Nanobody binding to the UPF0201 protein HXX80_00190

A surface made largely of β-strands offers a binder an awkward chemical mix. On HXX80_00190, a UPF0201 protein from a Nitrososphaerales archaeon, the site in question had acidic and basic side chains interspersed with leucine, methionine and tryptophan. A binder had to cover the nonpolar patches while compensating the neighboring polar groups for any water it displaced.

Target sequence: MKVKPLNLPLTILIEAVVNPSEDSDKVKIAIQNLVEPVKPDFSQEDRMLKASTKEEKSLYHIYEQLRAKQTLAVARRILLEHTTGDGTWLIFNKQAAFVGVVNICEDERESPLGPIMLTIKSPYIGKFIDWLAPS

Starting nanobody (VHH) sequence: EVQLLESGGGLVQPGGSLRLSCAASGRLFDMNIVAWFRQAPGKERELVSEIFGIDDITYADSVKGRFTISRDNSKNTLYLQMNSLKPEDTAVYYCNAVRYGSSGALNYWGQGTLVTVSS

Computed backbone of the complex, before any changes:
């Protein structure tokens, strides 16, 4: 499946908590798997790990997995519910991401070690939602 | 739960400078957005500047080049350096922080600090 480019300004923030029982490098791998081939710069304070990118390609794996798993309708509902100003967000199962699987959560408890949160900001957030998760 | 407290407002002459501070009781690094808003008498509250995520900064056109937002995570404080102040900058300035979660967004506001630019 070939991704149809969006070509709109985006800022993408990816976040996860690194629990005391977790290896920080493995949580970074989970994030990297969601956004590959983009290699984001990581920043960490205490147990909060963040990565940021403006590269649309960071969303292509998610784009493909939502179509392959036929989860567009769920993703669209969540993105619309979460829209606030120019932003929206999704959360993903952290353990699934570690093995390269995109698994959207509706509740953070669906990811036992906490989720990976992906926040998107764009002046064209409606067009972004239509692109990622069309009706 | 995050409490935000602004300080540094006051009376200043046109062309002057002020630095606003916003002390937070919670971790600002954990927020998705930290921002300054302002509200002039009889006007709607408007965005002055924000930091999205780590370092994605936005300024309102009316303050671009004159104001600088910054954050010191070790002091848990958000700043607004305001230079070349104009009478139109007179307003109550508010600190704002937003944390997104699985069930919505938590929005935190300070009580504001008054900036008056007058000769």
């Amino acid at each position: 499946m070939k991704v149809k480019p969006l070509n709109l300004p985006l800022t993408i923030l990816i976040e996860a908590v690194v629990n005391p029982s977790e290896d920080s490098d493995k949580v970074k791998i989970a994030i990297q798997n969601l956004v590959e081939p983009v290699k984001p710069d990581f920043s960490q304070e205490d147990r909060m790990l963040k990565a940021s990118t403006k590269e649309e390609k960071s969303l292509y794996h998610i784009y493909e997995q939502l179509r392959a798993k036929q989860t567009l309708a769920v993703a669209r509902r969540i993105l619309l519910e979460h829209t606030t100003g120019d932003g929206t967000w999704l959360i993903f199962n952290k353990q699934a991401a570690f093995v390269g699987v995109v698994n959207i959560c509706e509740d953070e408890r669906e990811s036992p070690l906490g989720p990976i949160m992906l926040t998107i900001k764009s002046p064209y957030i409606g067009k972004f939602i239509d692109w990622l998760a069309p009706s | 739960e995050v409490q935000l407290l602004e300080s540094g407002g006051g009376l200043v002459q046109p062309g002057g400078s002020l630095r606003l501070s916003c002390a937070a009781s919670g971790r600002l690094f954990d927020m998705n957005i930290v921002a300054w808003f302002r509200q002039a008498p009889g006007k709607e509250r408007e965005l002055v500047s924000e930091i999205f995520g780590i370092d994605d900064i936005t300024y309102a056109d009316s303050v671009k080049g004159r104001f600088t937002i910054s954050r010191d995570n070790s002091k848990n404080t958000l700043y607004l350096q305001m230079n070349s102040l104009k009478p139109e900058d007179t307003a109550v300035y508010y600190c704002n922080a937003v944390r997104y979660g699985s069930s919505g967004a938590l929005n935190y506001w300070g009580q504001g600090t008054l900036v008056t630019v007058s000769s």

Residues are numbered sequentially along each chain, not by an antibody scheme. All structures and binding outcomes here were computational predictions, and none was measured. In each round a script mutated the best design so far, the incumbent, and the variant was compared with it. Mutations always refer to the nanobody.

Round 1 tried Glu50→Leu + Tyr100→Ile, and predicted binding was greatly reduced. Glu50 in CDR2 had formed a salt bridge with the target's Lys121, while Tyr100 in CDR3 had rested against the target's Thr84, Trp89, Met117 and Thr119. The variant could not be placed reliably. Losing either the charge pair or the broad ring could have been responsible.

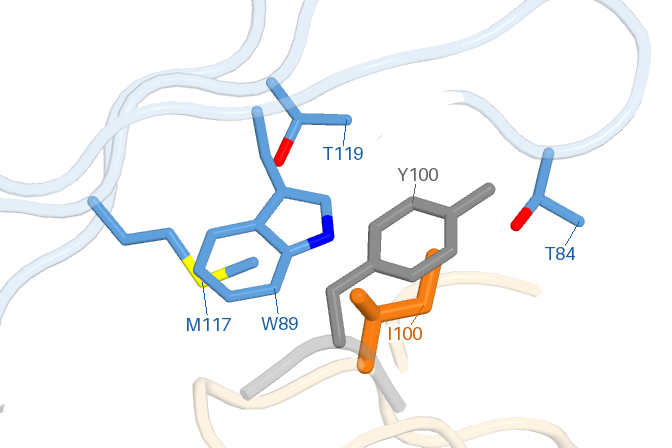
Tyr100→Ile is shown with target Thr84, Trp89, Met117 and Thr119; in the close-ups, old side chains are gray, new ones orange and target residues blue. Dashes in these pictures mark polar contacts in a single prediction; a bond that most other predictions lack is treated as absent in the text.

In round 2, Phe52→His + Ser102→Arg sharply reduced predicted binding and left no dependable model of the complex. Phe52 in CDR2 had covered the target's Thr11, Leu13, Thr119 and Lys121, a patch that probably suited a nonpolar ring better than histidine. Ser102 in CDR3 had only grazed the target near Trp89 and the acidic Glu106, Asp107 and Glu108. Arginine might have complemented those charges, but its effect could not be separated.

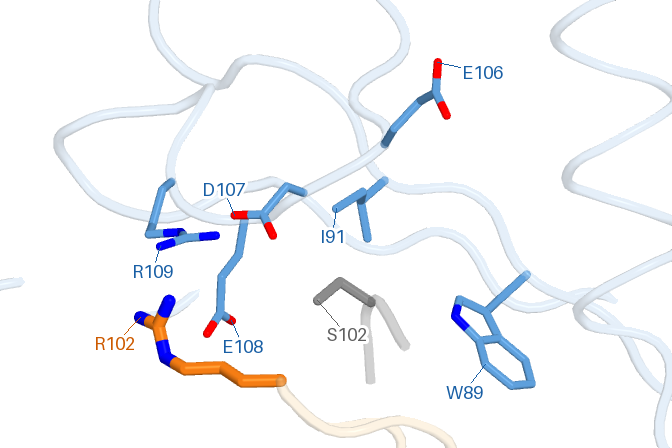
Ser102→Arg is laid onto the earlier pose beside target Trp89, Ile91 and the stretch from Glu106 to Arg109.

Round 3 made the single mutation Phe29→His, with a large reduction in predicted binding. This CDR1 phenylalanine had lain across the target's Ser43, Gln44, Glu45, Met48 and Lys50, and its backbone had hydrogen-bonded to that lysine. With histidine, the binding geometry was uncertain. The smaller, more polar ring was presumably a poorer cover for the methionine and the lysine's hydrocarbon stem.

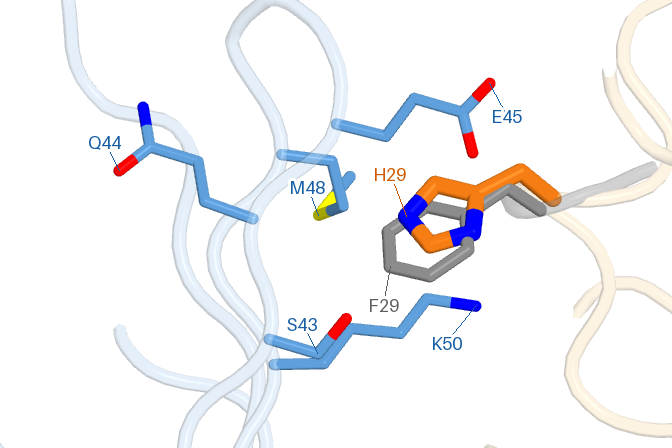
Phe29→His is shown among target Ser43, Gln44, Glu45, Met48 and Lys50.

With Arg27→Lys + Phe29→Tyr in round 4, predicted binding was improved. Arg27 in CDR1 had leaned on the target's Glu45 and hydrogen-bonded to its backbone, whereas Lys27 formed a salt bridge with the target's Asp46. Tyr29 kept the phenylalanine's contacts and added hydrogen bonds to target Ser43 and to the backbone of Ser43 and Gln44. Either change could have supplied the gain, and both were carried forward.

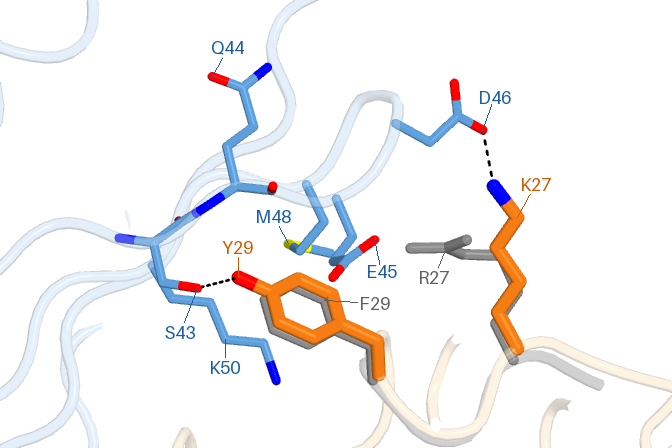
Arg27→Lys + Phe29→Tyr is shown with target Ser43, Gln44, Glu45, Asp46, Met48 and Lys50.

Round 5 introduced Gly101→Arg in CDR3, which improved predicted binding. The glycine had only brushed the target's Trp89, Glu108 and Met117, and the arginine likewise skimmed Trp89 and Glu108. Next door, nanobody Ser102 exchanged packing against Glu108 for a hydrogen bond to it, while nanobody Asp56 lost a salt bridge to target Lys121. The arginine's own contacts explained little, though a shifted loop or attraction to the acidic patch may have helped. Arg101 joined the incumbent.

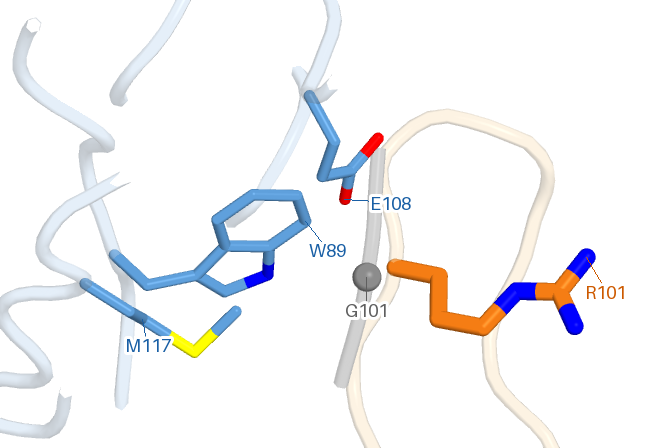
Gly101→Arg is shown near target Trp89, Glu108 and Met117.

Gly53→Trp, in round 6, reduced predicted binding severely. The CDR2 glycine had made only glancing contact with the target's Leu13 and Lys50, and no convincing complex emerged with tryptophan. There may have been no room for an indole, or the loop may have needed glycine's backbone freedom.

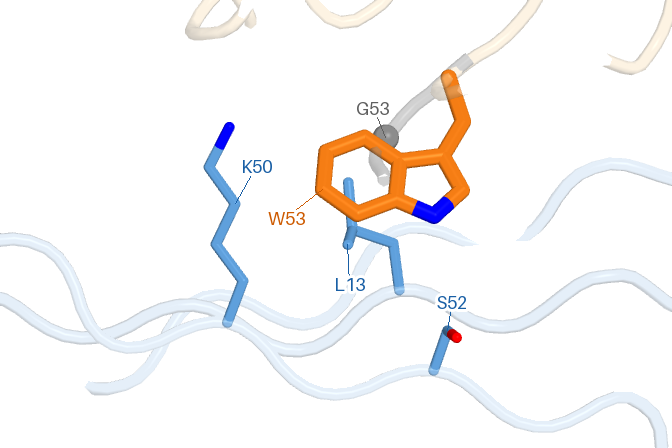
Gly53→Trp is shown beside target Leu13, Lys50 and Ser52.

Round 7 reversed a CDR3 charge with Arg99→Asp, and predicted binding was much reduced. Arg99 had formed a salt bridge with the target's Glu15. The variant's position on the target was unresolved, but aspartate would have removed that pairing and brought like charges toward each other.

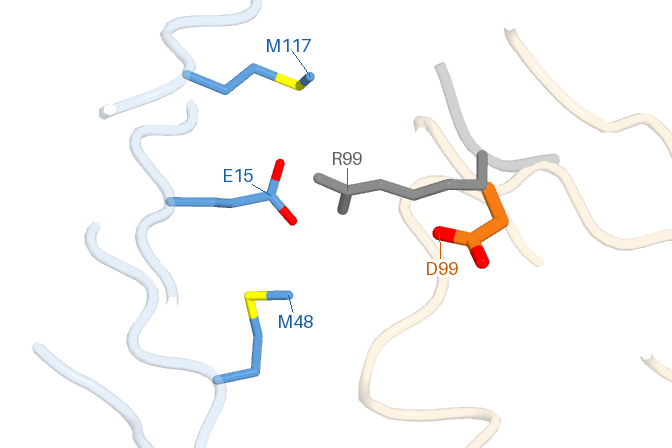
Arg99→Asp is laid onto the earlier pose with target Glu15, Met48 and Met117.

In round 8, Asp56→Asn reduced predicted binding. Asp56 in CDR2 had both touched and hydrogen-bonded to the target's Thr11, and asparagine kept only the packing. Nanobody Thr58 also lost its hydrogen bond to target Lys121, and framework Asn73 its contact with target Glu45. Since the two side chains are similar in shape, the carboxylate probably mattered, as a hydrogen-bond acceptor and a negative charge near the target's Lys54 and Lys121.

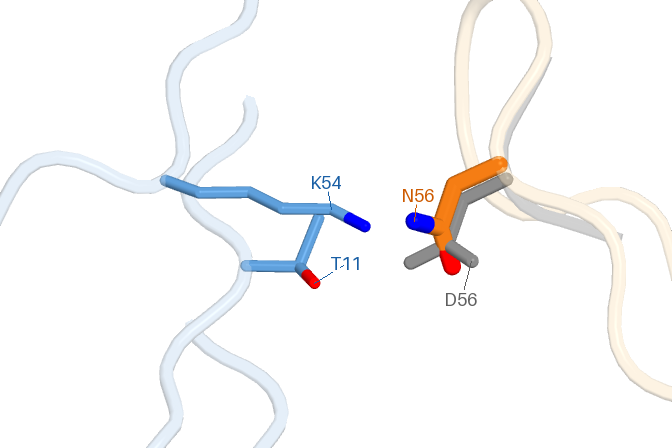
Asp56→Asn is shown with target Thr11 and Lys54.

Round 9 combined Phe52→Arg + Asp56→Glu and greatly reduced predicted binding. The nanobody adopted a different pose, giving up the contacts of Phe52 around target Leu13 and of Asp56 with target Thr11. Arg52 instead hydrogen-bonded to the target's Asn19, close to the like charge of target Arg47, and Glu56 lay against target Arg109. Arginine plausibly fitted badly on the original patch beside Lys121, although the longer acid may have contributed.

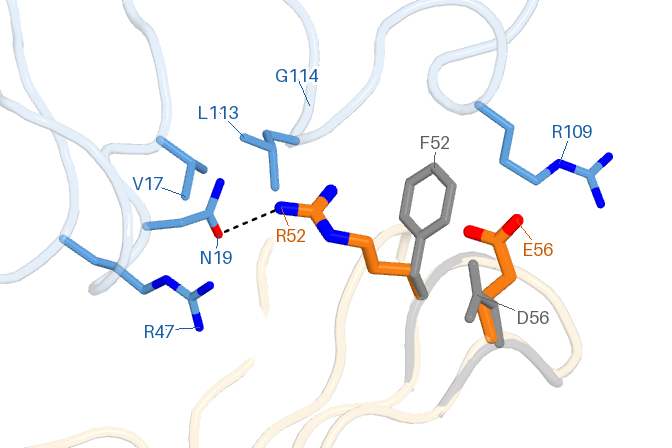
Phe52→Arg + Asp56→Glu is shown with the old binder laid onto the new pose, near target Val17, Asn19, Arg47, Arg109, Leu113 and Gly114.

Phe52→Trp + Asp56→Asn followed in round 10, and predicted binding was again heavily reduced. No trustworthy arrangement replaced the one in which Phe52 covered target Thr11, Leu13, Thr119 and Lys121 and Asp56 bonded to Thr11. Asparagine alone had cost less, which suggested that tryptophan added to the damage, perhaps through its bulk.

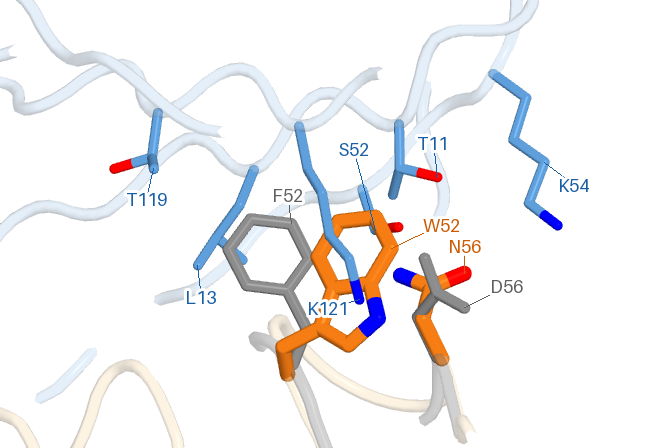
Phe52→Trp + Asp56→Asn is laid onto the earlier pose with target Thr11, Leu13, Ser52, Lys54, Thr119 and Lys121.

Round 11 tested Tyr100→Ile by itself, giving a large reduction in predicted binding. The incumbent's tyrosine had contacted target Trp89 and Thr119, while isoleucine contacted Trp89 and Met117. Elsewhere, the nanobody lost the Arg99 salt bridge to Glu15, the Ser102 backbone hydrogen bond to Glu108 and the packing of Asp30 on Met48. The β-branched side chain may have distorted CDR3. This result also meant that round 1 could not be blamed on Glu50→Leu with any certainty.

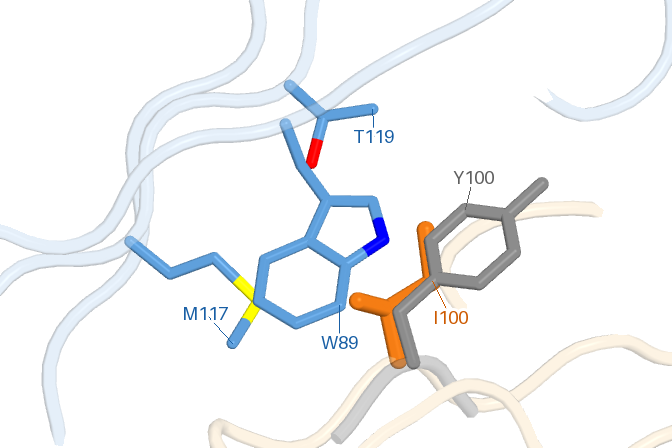
Tyr100→Ile is shown with target Trp89, Met117 and Thr119.

For Arg99→Met in round 12, predicted binding was strongly reduced. The salt bridge to target Glu15 disappeared, and methionine found no lasting contact. New backbone hydrogen bonds, from nanobody Arg101 to target Trp89 and from Ser102 to target His82, did not compensate. Together with the aspartate result, this suggested that position 99 needed its positive charge and that a long neutral chain was not enough.

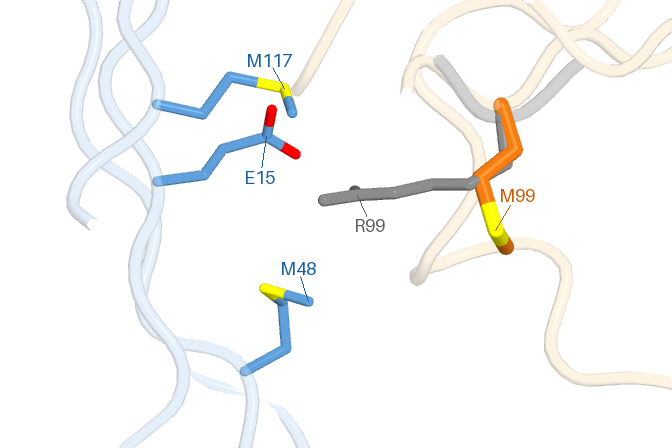
Arg99→Met is shown with target Glu15, Met48 and Met117.

Round 13 paired Tyr29→Leu + Ile54→Val, which reduced predicted binding steeply and yielded no credible docked structure. Leucine lacked both the ring and the hydroxyl that Tyr29 had presented to the target around Ser43. Valine shortened a CDR2 side chain that had nestled against target Ser43, Lys50 and Ala51. Both mutations probably thinned the packing on the same region, but their shares were unknown.

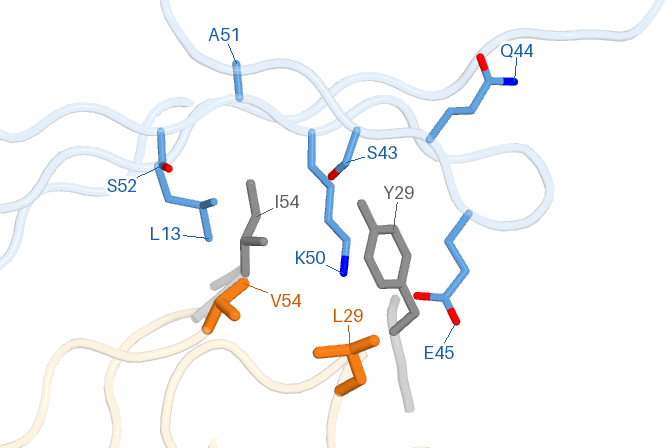
Tyr29→Leu + Ile54→Val is shown with target Leu13, Ser43, Gln44, Glu45, Lys50, Ala51 and Ser52.

In round 14, Tyr29→Ser left predicted binding far reduced, with no well-defined binding mode. Serine kept a hydroxyl but was presumably too short to reproduce tyrosine's hydrogen bonds to target Ser43 and Gln44 or to cover Met48 and Lys50. As with histidine, polarity did not appear to substitute for a six-membered ring.

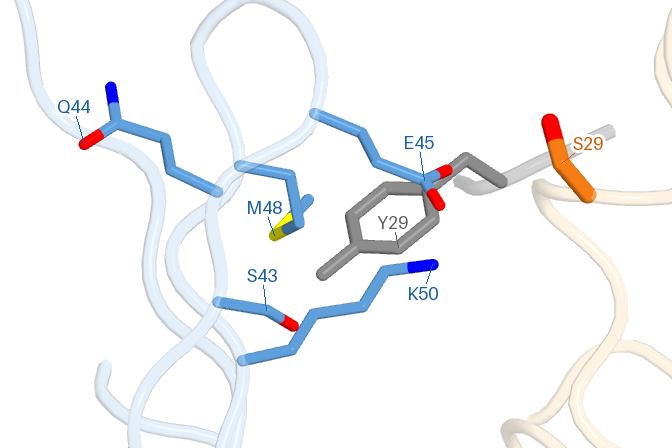
Tyr29→Ser is shown among target Ser43, Gln44, Glu45, Met48 and Lys50.

Round 15 brought Tyr100→Asn + Arg101→Lys, and predicted binding was improved. Asn100 kept tyrosine's contact with target Trp89 but not with Thr119, and Lys101, like arginine, stayed at the fringe of Trp89 and Glu108. Nanobody Tyr29 lost its hydrogen bond to the backbone of target Gln44. These contacts did not explain the gain, and neither mutation was tested alone. Asparagine may have accommodated the loop's shape where isoleucine had not. Both mutations were kept.

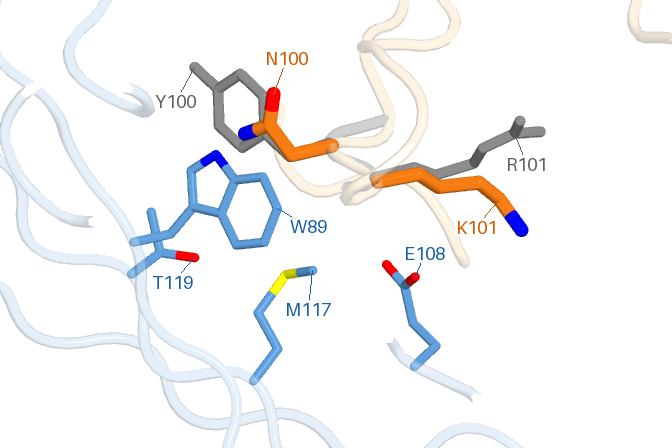
Tyr100→Asn + Arg101→Lys is shown with target Trp89, Glu108, Met117 and Thr119.

That variant was the best overall, carrying Arg27→Lys + Phe29→Tyr + Tyr100→Asn + Gly101→Lys relative to the start. Its predicted binding was greatly improved, and its interface was modelled with confidence.

Final nanobody sequence: EVQLLESGGGLVQPGGSLRLSCAASGKLYDMNIVAWFRQAPGKERELVSEIFGIDDITYADSVKGRFTISRDNSKNTLYLQMNSLKPEDTAVYYCNAVRNKSSGALNYWGQGTLVTVSS

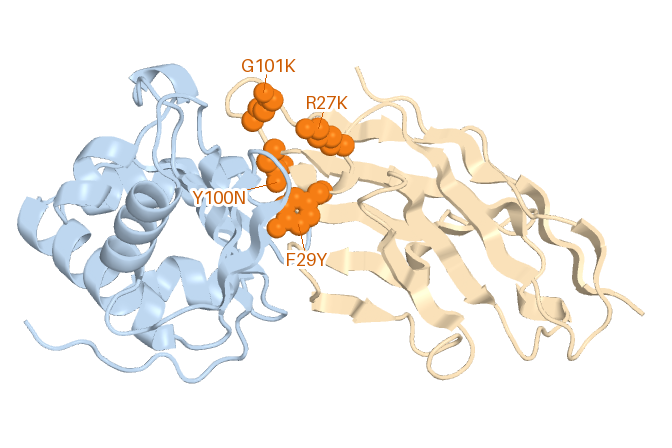
The whole final complex is shown with the target pale blue, the binder pale orange and the side chains that differ from the start as orange spheres.

The predictions favored a six-membered aromatic ring at nanobody position 29, over target Met48 and Lys50, with tyrosine also able to hydrogen-bond to Ser43. They favored Arg99 opposite target Glu15 and Asp56 beside target Thr11 and Lys54. Phe52 over target Leu13 also appeared important, although it was only ever replaced alongside another mutation.

Around these positions, the best model paired nanobody Lys27 with target Asp46, Asn32 with Glu15, and Glu50 and Thr58 with Lys121, while Ile54 lay against the target's Ser43, Lys50 and Ala51. In CDR3, the predictions favored Asn100 against target Trp89 together with a basic residue at 101, with Ser102 hydrogen-bonding to target Glu108. They argued against small or polar replacements for the ring at 29, tryptophan in place of Gly53, isoleucine at 100, and loss of the charge at 56 or 99.